Scientist: The target is Holliday junction resolvase, with this sequence: MPIKTYHKGARAERELIHFLNARGFSCVRSASSGGYMYPVDVVAMKKDVILTFEIKSWAKKPKLDKSKMARFKEWSANAGAFPFLAWYNENRWRFLTLKQAEENQYEDENWMSLDNLISVFGV

The starting nanobody, numbered sequentially like the target, is: QVQLQESGGGSVQAGGSLKLSCAASGRNISVLLMGWFRQAPGQDREFVATITRDGKTDYADSVKGRFTISRDNAKNTGYLQMNSLKPEDTAVYYCAAFVIEDGDPEGLRLYWGQGTQVTVSS

Predicted starting complex, target first:
């Protein structure tokens, strides 16, 4: 759904949330862009599984800076969550685990597809 | 430290069969997703097949009906049965797995095997 006054990122985030909701997750998004107290863009929850996402919808491959990575890691660890860097580009989602981001493993083959993510965690 | 050990590659005539194995080893590991990718000379690494912990499979269109992925969760080992092999299946096959150690979700990461050569002669 196009948001006439916003970039494609806001639409993409809503589509991911809708997609996850349809597959048995309850999702919460941060009210502000990367809020100081809540360094996680989306939290997706089902039964005994929590996924956390830092979302980028840029054309170029994203990388997390050390400060943001540290806050994202701490928040996710406290929640017992599976943390991902989520990249929307060319009408598809790709997911890199936080651990691989920490280890600078951003090569294309290291990113999980949305289908694979749902296969591992979804219903 | 988690390691993936591949085996079962080799040379075979077109129409033949091979079975690849991938054993994941490490201290107190859980393998959430296991699979194979392949890379022919001069090409990008391509998806072949994956299998989840509960047995849900996915296959590239080019191998559906010919390849079967399976796993033995007690041994942390995955298998790729490759039947009706064609020369275009010639590639280095890489095992890949998403693994956590010690039940720590934040430590989830992708591991790769060293690759095993599969060569199919016409």
């Amino acid at each position: 759904m196009p948001i006439k006054t916003y970039h494609k990122g806001a639409r993409a985030e809503r589509e991911l949330i809708h997609f996850l909701n349809a597959r048995g997750f309850s999702c919460v998004r941060s009210a502000s862009s990367g809020g100081y107290m809540y360094p996680v863009d989306v939290v997706a929850m089902k039964k005994d599984v929590i996924l956390t996402f830092e979302i980028k919808s840029w054309a170029k491959k994203p990388k997390l800076d050390k400060s943001k990575m540290a806050r994202f890691k701490e928040w996710s660890a406290n929640a017992g969550a599976f943390p991902f860097l989520a990249w929307y580009n060319e009408n598809r989602w790709r997911f890199l685990t936080l651990k691989q981001a920490e280890e600078n493993q951003y090569e294309d083959e290291n990113w999980m597809s949305l289908d694979n993510l749902i296969s591992v965690f979804g219903v | 430290q988690v390691q993936l050990q591949e085996s079962g590659g080799g040379s075979v005539q077109a129409g033949g069969s091979l079975k690849l194995s991938c054993a994941a080893s490490g201290r107190n590991i859980s393998v959430l997703l296991m699979g194979w990718f392949r890379q022919a000379p001069g090409q990008d690494r391509e998806f072949v097949a994956t299998i989840t912990r509960d047995g849900k499979t996915d296959y590239a269109d080019s191998v559906k009906g010919r390849f079967t992925i399976s796993r033995d969760n007690a041994k942390n080992t995955g298998y790729l049965q490759m039947n009706s092999l064609k020369p275009e299946d010639t590639a280095v096959y890489y095992c890949a797995a998403f693994v956590i150690e010690d039940g720590d979700p934040e430590g989830l990461r992708l591991y790769w095997g060293q690759g095993t050569q599969v060569t199919v002669s016409s």

Colleague: Every structure and outcome here is computed by a prediction model rather than measured.

Scientist: What happens with arginine in place of the binder's Thr50 and tryptophan in place of Gly107?

Colleague: Predicted affinity decreases sharply, and the mutant has no reliable pose. Thr50 in CDR2 only grazes the target's Asn116, as Gly107 in CDR3 does the target's Lys99. Either larger side chain might crowd the interface.

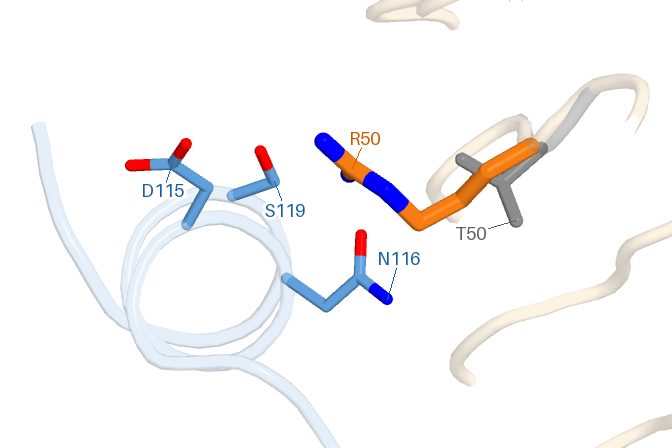
Arginine (orange) in place of Thr50 (gray), overlaid on the parent pose, with the target's Asp115, Asn116 and Ser119 (blue). Here and below, any dashes link polar atoms that lie close in one sampled model; only those that persist from model to model count as bonds in the text.

Scientist: And isoleucine in place of Arg109, with phenylalanine in place of Leu110, both in CDR3?

Colleague: The calculation strongly disfavors them and cannot place the binder with confidence. Arg109 forms a salt bridge with the target's Glu103 and a hydrogen bond with its Gln105, which isoleucine's side chain cannot do. Leu110, which rests against the target's Asn110, changes too, so the cause stays open.

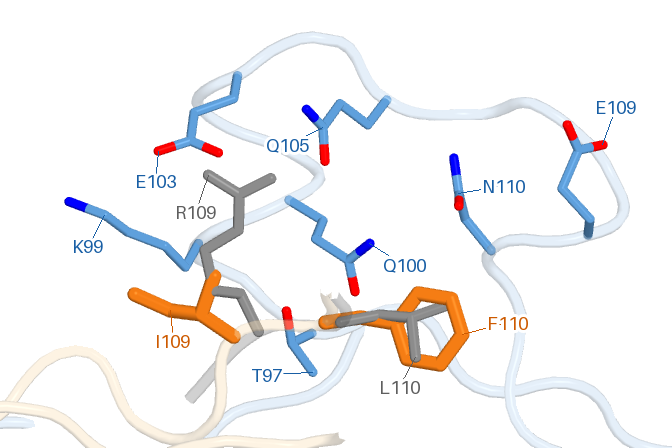
Isoleucine at 109 and phenylalanine at 110, overlaid on the parent pose, with the target's Gln100, Glu103, Gln105 and Asn110.

Scientist: What about tyrosine in place of the binder's Leu110, by itself?

Colleague: This mutant is expected to be a stronger binder and becomes the parent sequence, the basis for further swaps. Tyrosine keeps the backbone hydrogen bond to the target's Gln100 and the contact with its Asn110, and also reaches its Met112. Aromatic rings pack well against methionine, which may explain the gain. Elsewhere, the binder's Phe98 meets the target's Phe84, and the binder's Glu106 hydrogen-bonds to the backbone of target Ala77.

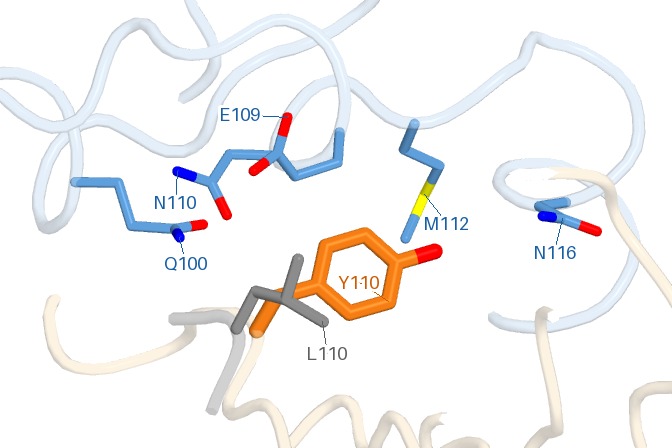
Tyrosine in place of Leu110, with the target's Gln100, Asn110 and Met112.

Scientist: How does threonine in place of the binder's Phe98 fare?

Colleague: The modelled interaction gets much weaker, with no dependable pose. This CDR3 ring lies against the target's Phe84, Thr97, Met112 and Val120, a largely hydrophobic patch. Threonine is probably too small and polar to cover it.

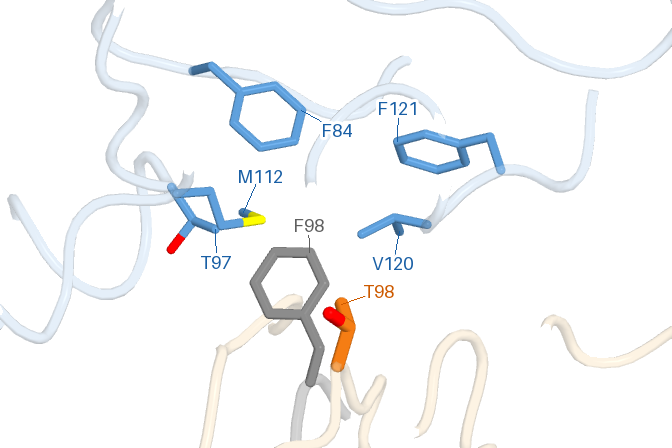
Threonine in place of Phe98, with the target's Phe84, Thr97, Met112 and Val120.

Scientist: Suppose CDR1 has valine in place of Leu32.

Colleague: There is a large drop in predicted affinity, and the pose becomes uncertain. Leu32 sits against the target's Val120. Valine is also hydrophobic, but it is shorter and branches nearer the backbone, so leucine's particular shape may matter.

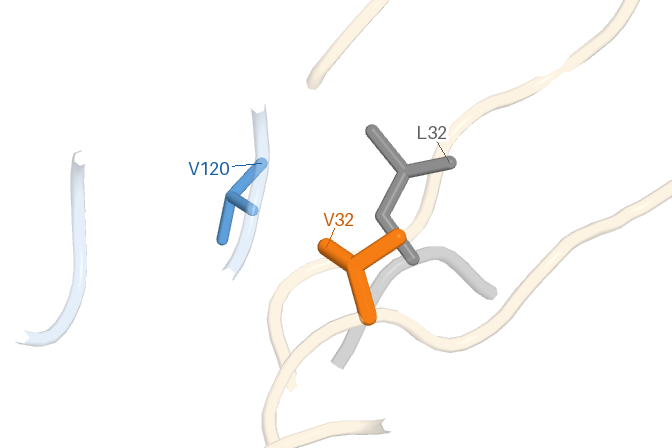
Valine in place of Leu32, with the target's Val120.

Scientist: What about phenylalanine in place of Leu32, plus proline in place of Leu108 in CDR3?

Colleague: A much weaker binder is expected, with no trustworthy pose. Leu108 contacts the target's Phe82 and Thr97 and makes a backbone hydrogen bond to the latter. Proline lacks an amide hydrogen and restricts the backbone, so it could disturb that arrangement. The ring at 32 might equally fit poorly against the target's Val120.

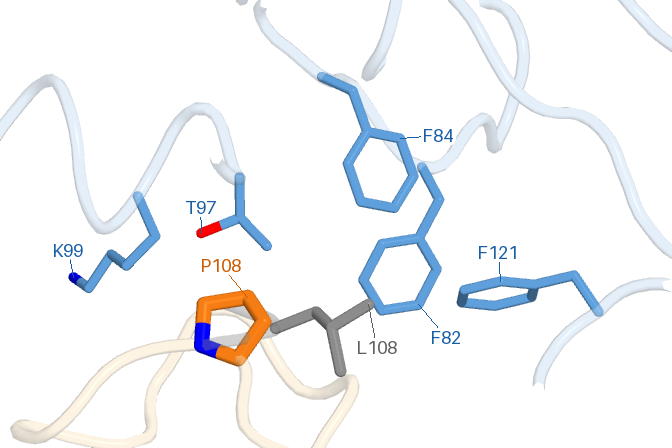
Proline in place of Leu108, with the target's Phe82, Phe84 and Thr97.

Scientist: And phenylalanine in place of Ile100 in CDR3?

Colleague: That swap is heavily disfavored by the calculation. Both side chains touch the target's Phe82, and the binder's Leu32 even gains a contact with the target's Phe121. The contacts don't explain the loss.

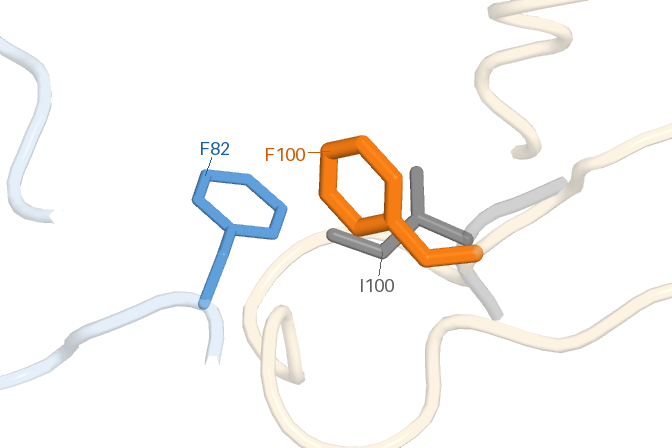
Phenylalanine in place of Ile100, with the target's Phe82.

Scientist: Take tyrosine in place of Leu33 in CDR1, and aspartate in place of Glu106 in CDR3.

Colleague: Predicted affinity decreases greatly, and no convincing pose emerges. Leu33 leans on the target's Val120, while Glu106 touches the target's Ala77 and Pro83 and hydrogen-bonds to that alanine's backbone. Tyrosine could be too bulky, or aspartate too short to reach.

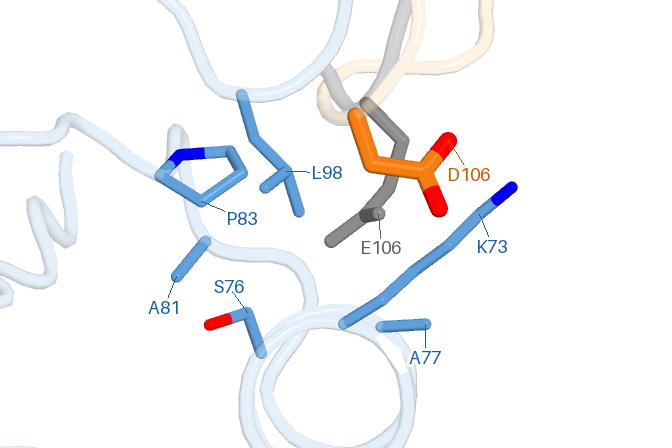
Aspartate in place of Glu106, with the target's Lys73, Ala77 and Pro83.

Scientist: What does methionine in place of the binder's Arg109 do?

Colleague: It makes the modelled interaction far weaker. Methionine still lies along the target's Lys99, Gln100 and Glu103, but the salt bridge to Glu103 and the hydrogen bond to target Gln105 disappear. The binder's Tyr110 also loses its backbone bond to target Gln100. Packing alone seems insufficient at this polar site.

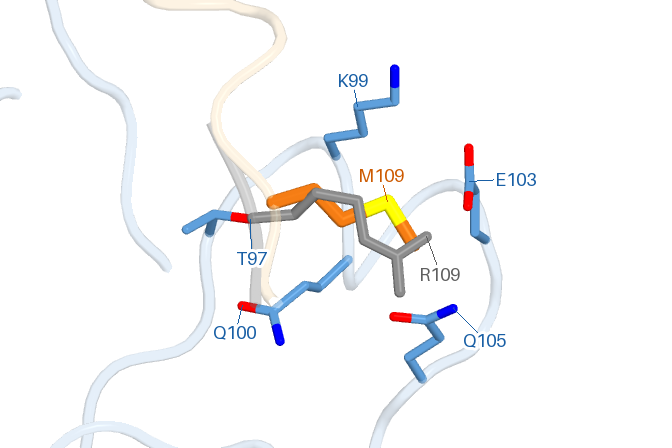
Methionine in place of Arg109, with the target's Lys99, Gln100, Glu103 and Gln105.

Scientist: How about arginine in place of the binder's Ile100, with histidine in place of Arg109?

Colleague: This mutant is expected to bind far more weakly, and its placement is unreliable. One swap puts a charge where isoleucine meets the target's hydrophobic Phe82. The other leaves a shorter, mostly neutral side chain to pair with the target's Glu103. Either could be costly.

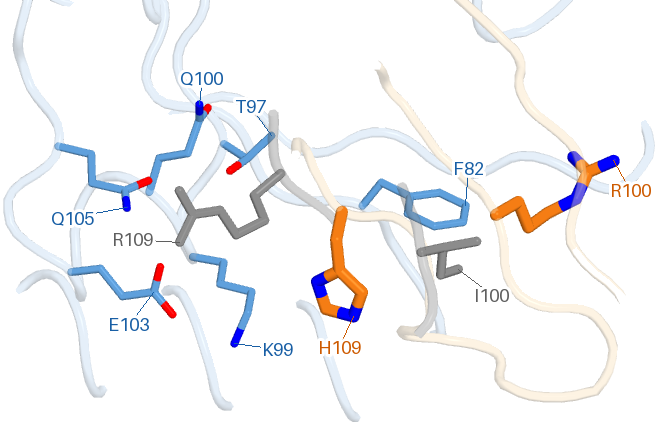
Arginine at 100 and histidine at 109, with the target's Phe82, Glu103 and Gln105.

Scientist: And phenylalanine in place of Pro105 in CDR3, with lysine in place of Arg109?

Colleague: The pair is strongly disfavored by the calculation. Lysine keeps both polar links, to the target's Glu103 and Gln105. Phenylalanine touches the target's Gly80 and Phe82 as proline does, but misses its Ala81. The binder's Glu106 also loses contact with target Pro83, and Tyr110 its backbone bond to target Gln100. The loop may shift without proline's rigidity, though lysine could contribute too.

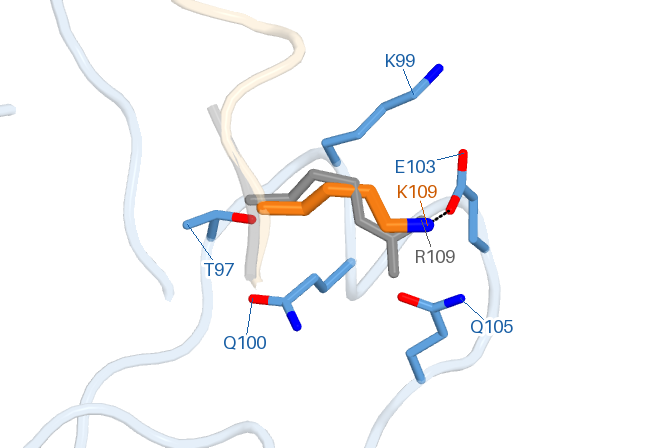
Lysine in place of Arg109, with the target's Gln100, Glu103 and Gln105.

Scientist: What comes of proline in place of the binder's Leu33 and serine in place of Arg109?

Colleague: Predicted affinity falls steeply, leaving the pose in doubt. Serine cannot form a salt bridge with the target's Glu103, and proline may distort CDR1 where leucine meets the target's Val120. Their effects can't be separated.

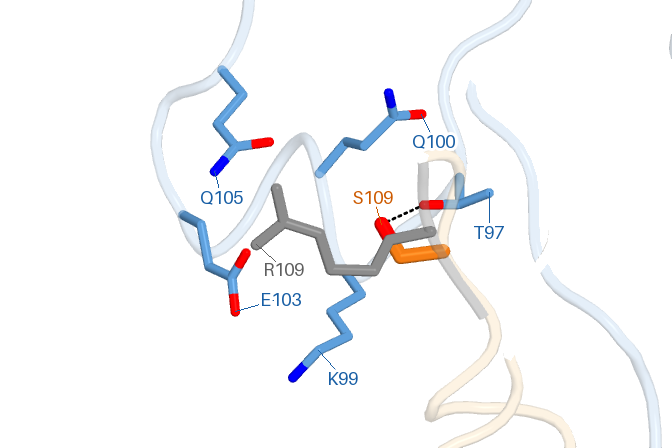
Serine in place of Arg109, with the target's Lys99, Glu103 and Gln105.

Scientist: Consider glutamine in place of the binder's Leu108, and histidine in place of Arg109.

Colleague: The modelled interaction gets much weaker, and no pose can be trusted. Glutamine brings a polar amide to leucine's spot beside the target's Phe82, while histidine probably cannot reproduce arginine's links to the target's Glu103 and Gln105.

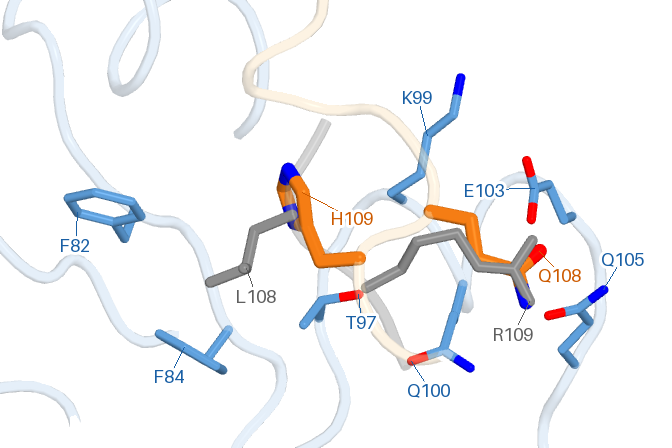
Glutamine at 108 and histidine at 109, overlaid on the parent pose, with the target's Phe82, Thr97, Glu103 and Gln105.

Scientist: What about isoleucine in place of Lys56 in CDR2, and leucine in place of Glu106 in CDR3?

Colleague: Predicted affinity increases greatly, and both swaps join the parent sequence. Isoleucine settles against the target's Ser119, which lysine only brushes. Leucine gives up the hydrogen bond to the target's Ala77 but packs against it, along with the target's Lys73 and Pro83. The binder's Leu32 also reaches target Phe121, and its Thr52 reaches target Val120. Burying nonpolar side chains costs less than stripping water from charged ones, which may help, but neither swap can be credited alone.

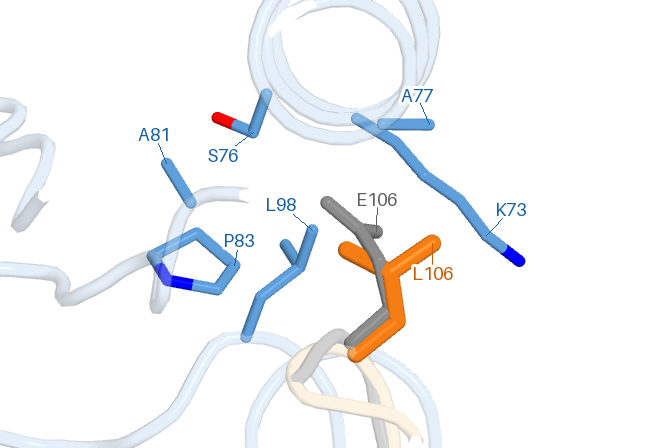
Leucine in place of Glu106, with the target's Lys73, Ala77 and Pro83.

Scientist: And isoleucine in place of the binder's Leu32, with phenylalanine in place of Leu106?

Colleague: That gives what is expected to be a much weaker binder. Isoleucine keeps the contact with the target's Val120 but loses its Phe121. Phenylalanine stays by the target's Lys73 but trades Ala77 and Pro83 for the target's Leu98, Lys99 and Glu102. The binder's Thr52 and Arg109 also lose contact with target Val120 and Lys99, respectively. The ring may not fit leucine's niche, or branching near the backbone may hurt at 32, as it might with valine.

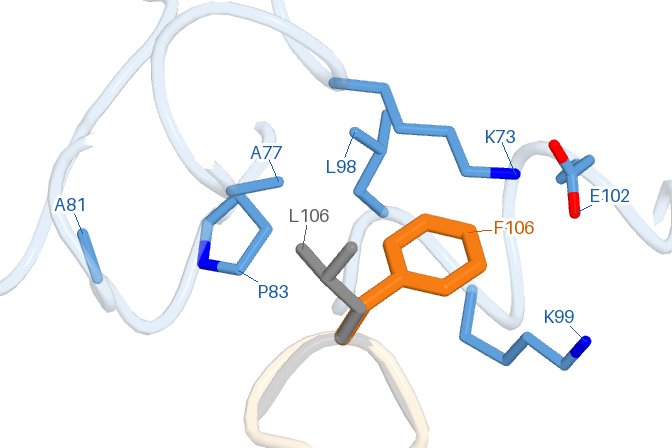
Phenylalanine in place of Leu106, with the target's Lys73, Ala77, Pro83, Leu98, Lys99 and Glu102.

Scientist: Suppose the binder has serine in place of Thr52 and leucine in place of Ile100.

Colleague: The calculation favors this mutant, which becomes the parent sequence. Serine in CDR2 stays against the target's Ser119 but no longer reaches its Val120, and leucine meets the target's Phe82 as isoleucine does. The binder's Leu32 loses its contact with target Phe121. These contacts don't account for the gain or show which swap brings it.

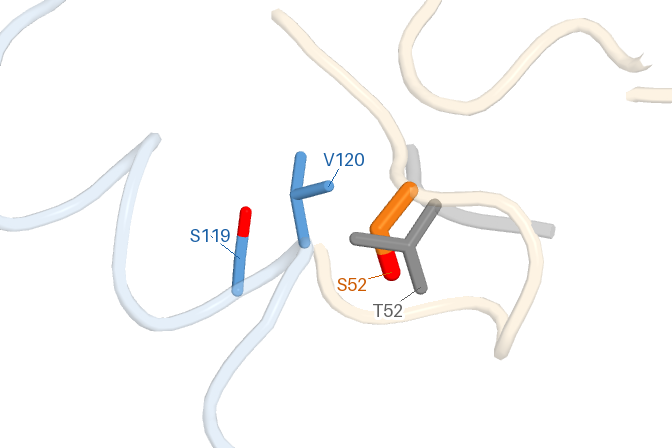
Serine in place of Thr52, with the target's Ser119 and Val120.

Scientist: How does proline in place of Asp54 in CDR2 fare?

Colleague: Predicted affinity is essentially unchanged, so the parent sequence keeps aspartate. Proline rests on the target's Val123, which aspartate hardly reaches, and the binder's Ser52 gains a hydrogen bond to the backbone of target Ser119. The added contacts bring no evident benefit.

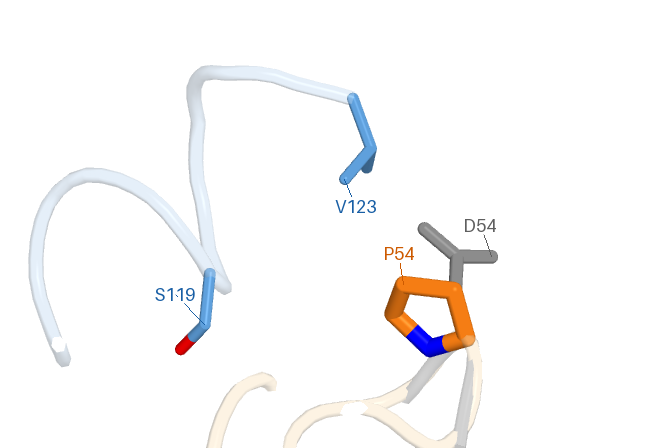
Proline in place of Asp54, with the target's Ser119 and Val123.

Scientist: And arginine in place of the binder's Ile56, with serine in place of Phe98?

Colleague: The modelled interaction gets far weaker. Arginine leaves the target's Ser119 and only skims its Gly122 and Val123. Serine just grazes the target's Met112 and Val120, where phenylalanine covers the target's Phe84, Thr97 and Met112. The binder's Thr50 also loses a hydrogen bond to target Asn116. Losing the ring plausibly hurts, as with threonine, but arginine may share the responsibility.

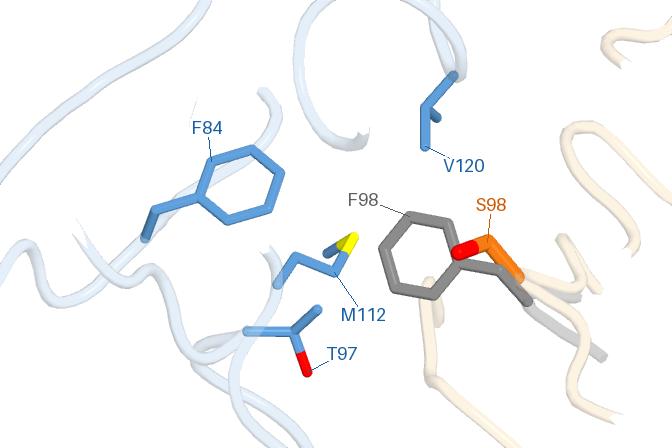
Serine in place of Phe98, with the target's Phe84, Thr97, Met112 and Val120.

Scientist: Which design comes out best overall?

Colleague: The one carrying Ser52, Ile56, Leu100, Leu106 and Tyr110. It is expected to be a much stronger binder than the starting nanobody, and its interface is predicted with confidence. Its sequence is: QVQLQESGGGSVQAGGSLKLSCAASGRNISVLLMGWFRQAPGQDREFVATISRDGITDYADSVKGRFTISRDNAKNTGYLQMNSLKPEDTAVYYCAAFVLEDGDPLGLRYYWGQGTQVTVSS

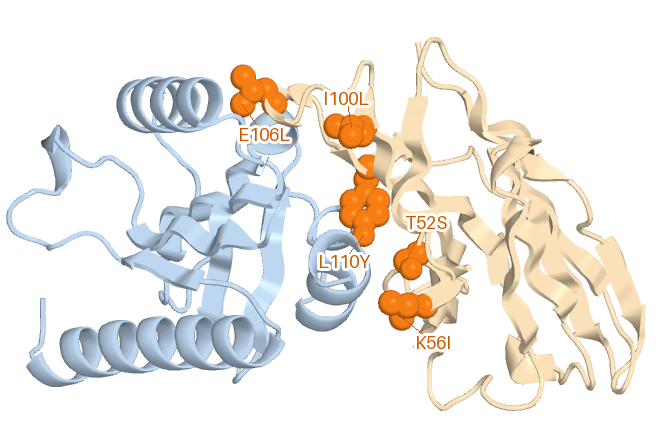
The whole final complex, with the target pale blue, the binder pale orange and side chains that differ from the start as orange spheres.

Scientist: So what does this target want from a binder?

Colleague: The predictions favor well-fitted hydrophobic side chains alongside a few polar anchors, mostly from CDR3. The binder's Phe98 covers the target's Phe84, Thr97 and Met112, and its Tyr110 reaches that methionine too. Its Leu100, Pro105 and Leu108 gather around the target's Phe82, while its Leu106 fits against the target's Lys73, Ala77 and Pro83. The main anchors are the binder's Arg109, paired with target Glu103 and Gln105, and backbone hydrogen bonds from binder positions 108 and 110 to target Thr97 and Gln100.

Along the target's helix from Asn116 to Val120, the calculation favors the design with leucines at binder positions 32 and 33, small polar residues at 50 and 52, and isoleucine at 56. The framework's Arg45 and Trp112 add contacts with the target's Glu109.

The clearest things to avoid, each disfavored as a single swap, are threonine at binder position 98, valine at 32, phenylalanine at 100 and uncharged methionine at 109. Prolines at 33 or 108 and phenylalanine at 105 or 106 are also suspect, though they appear only in paired swaps.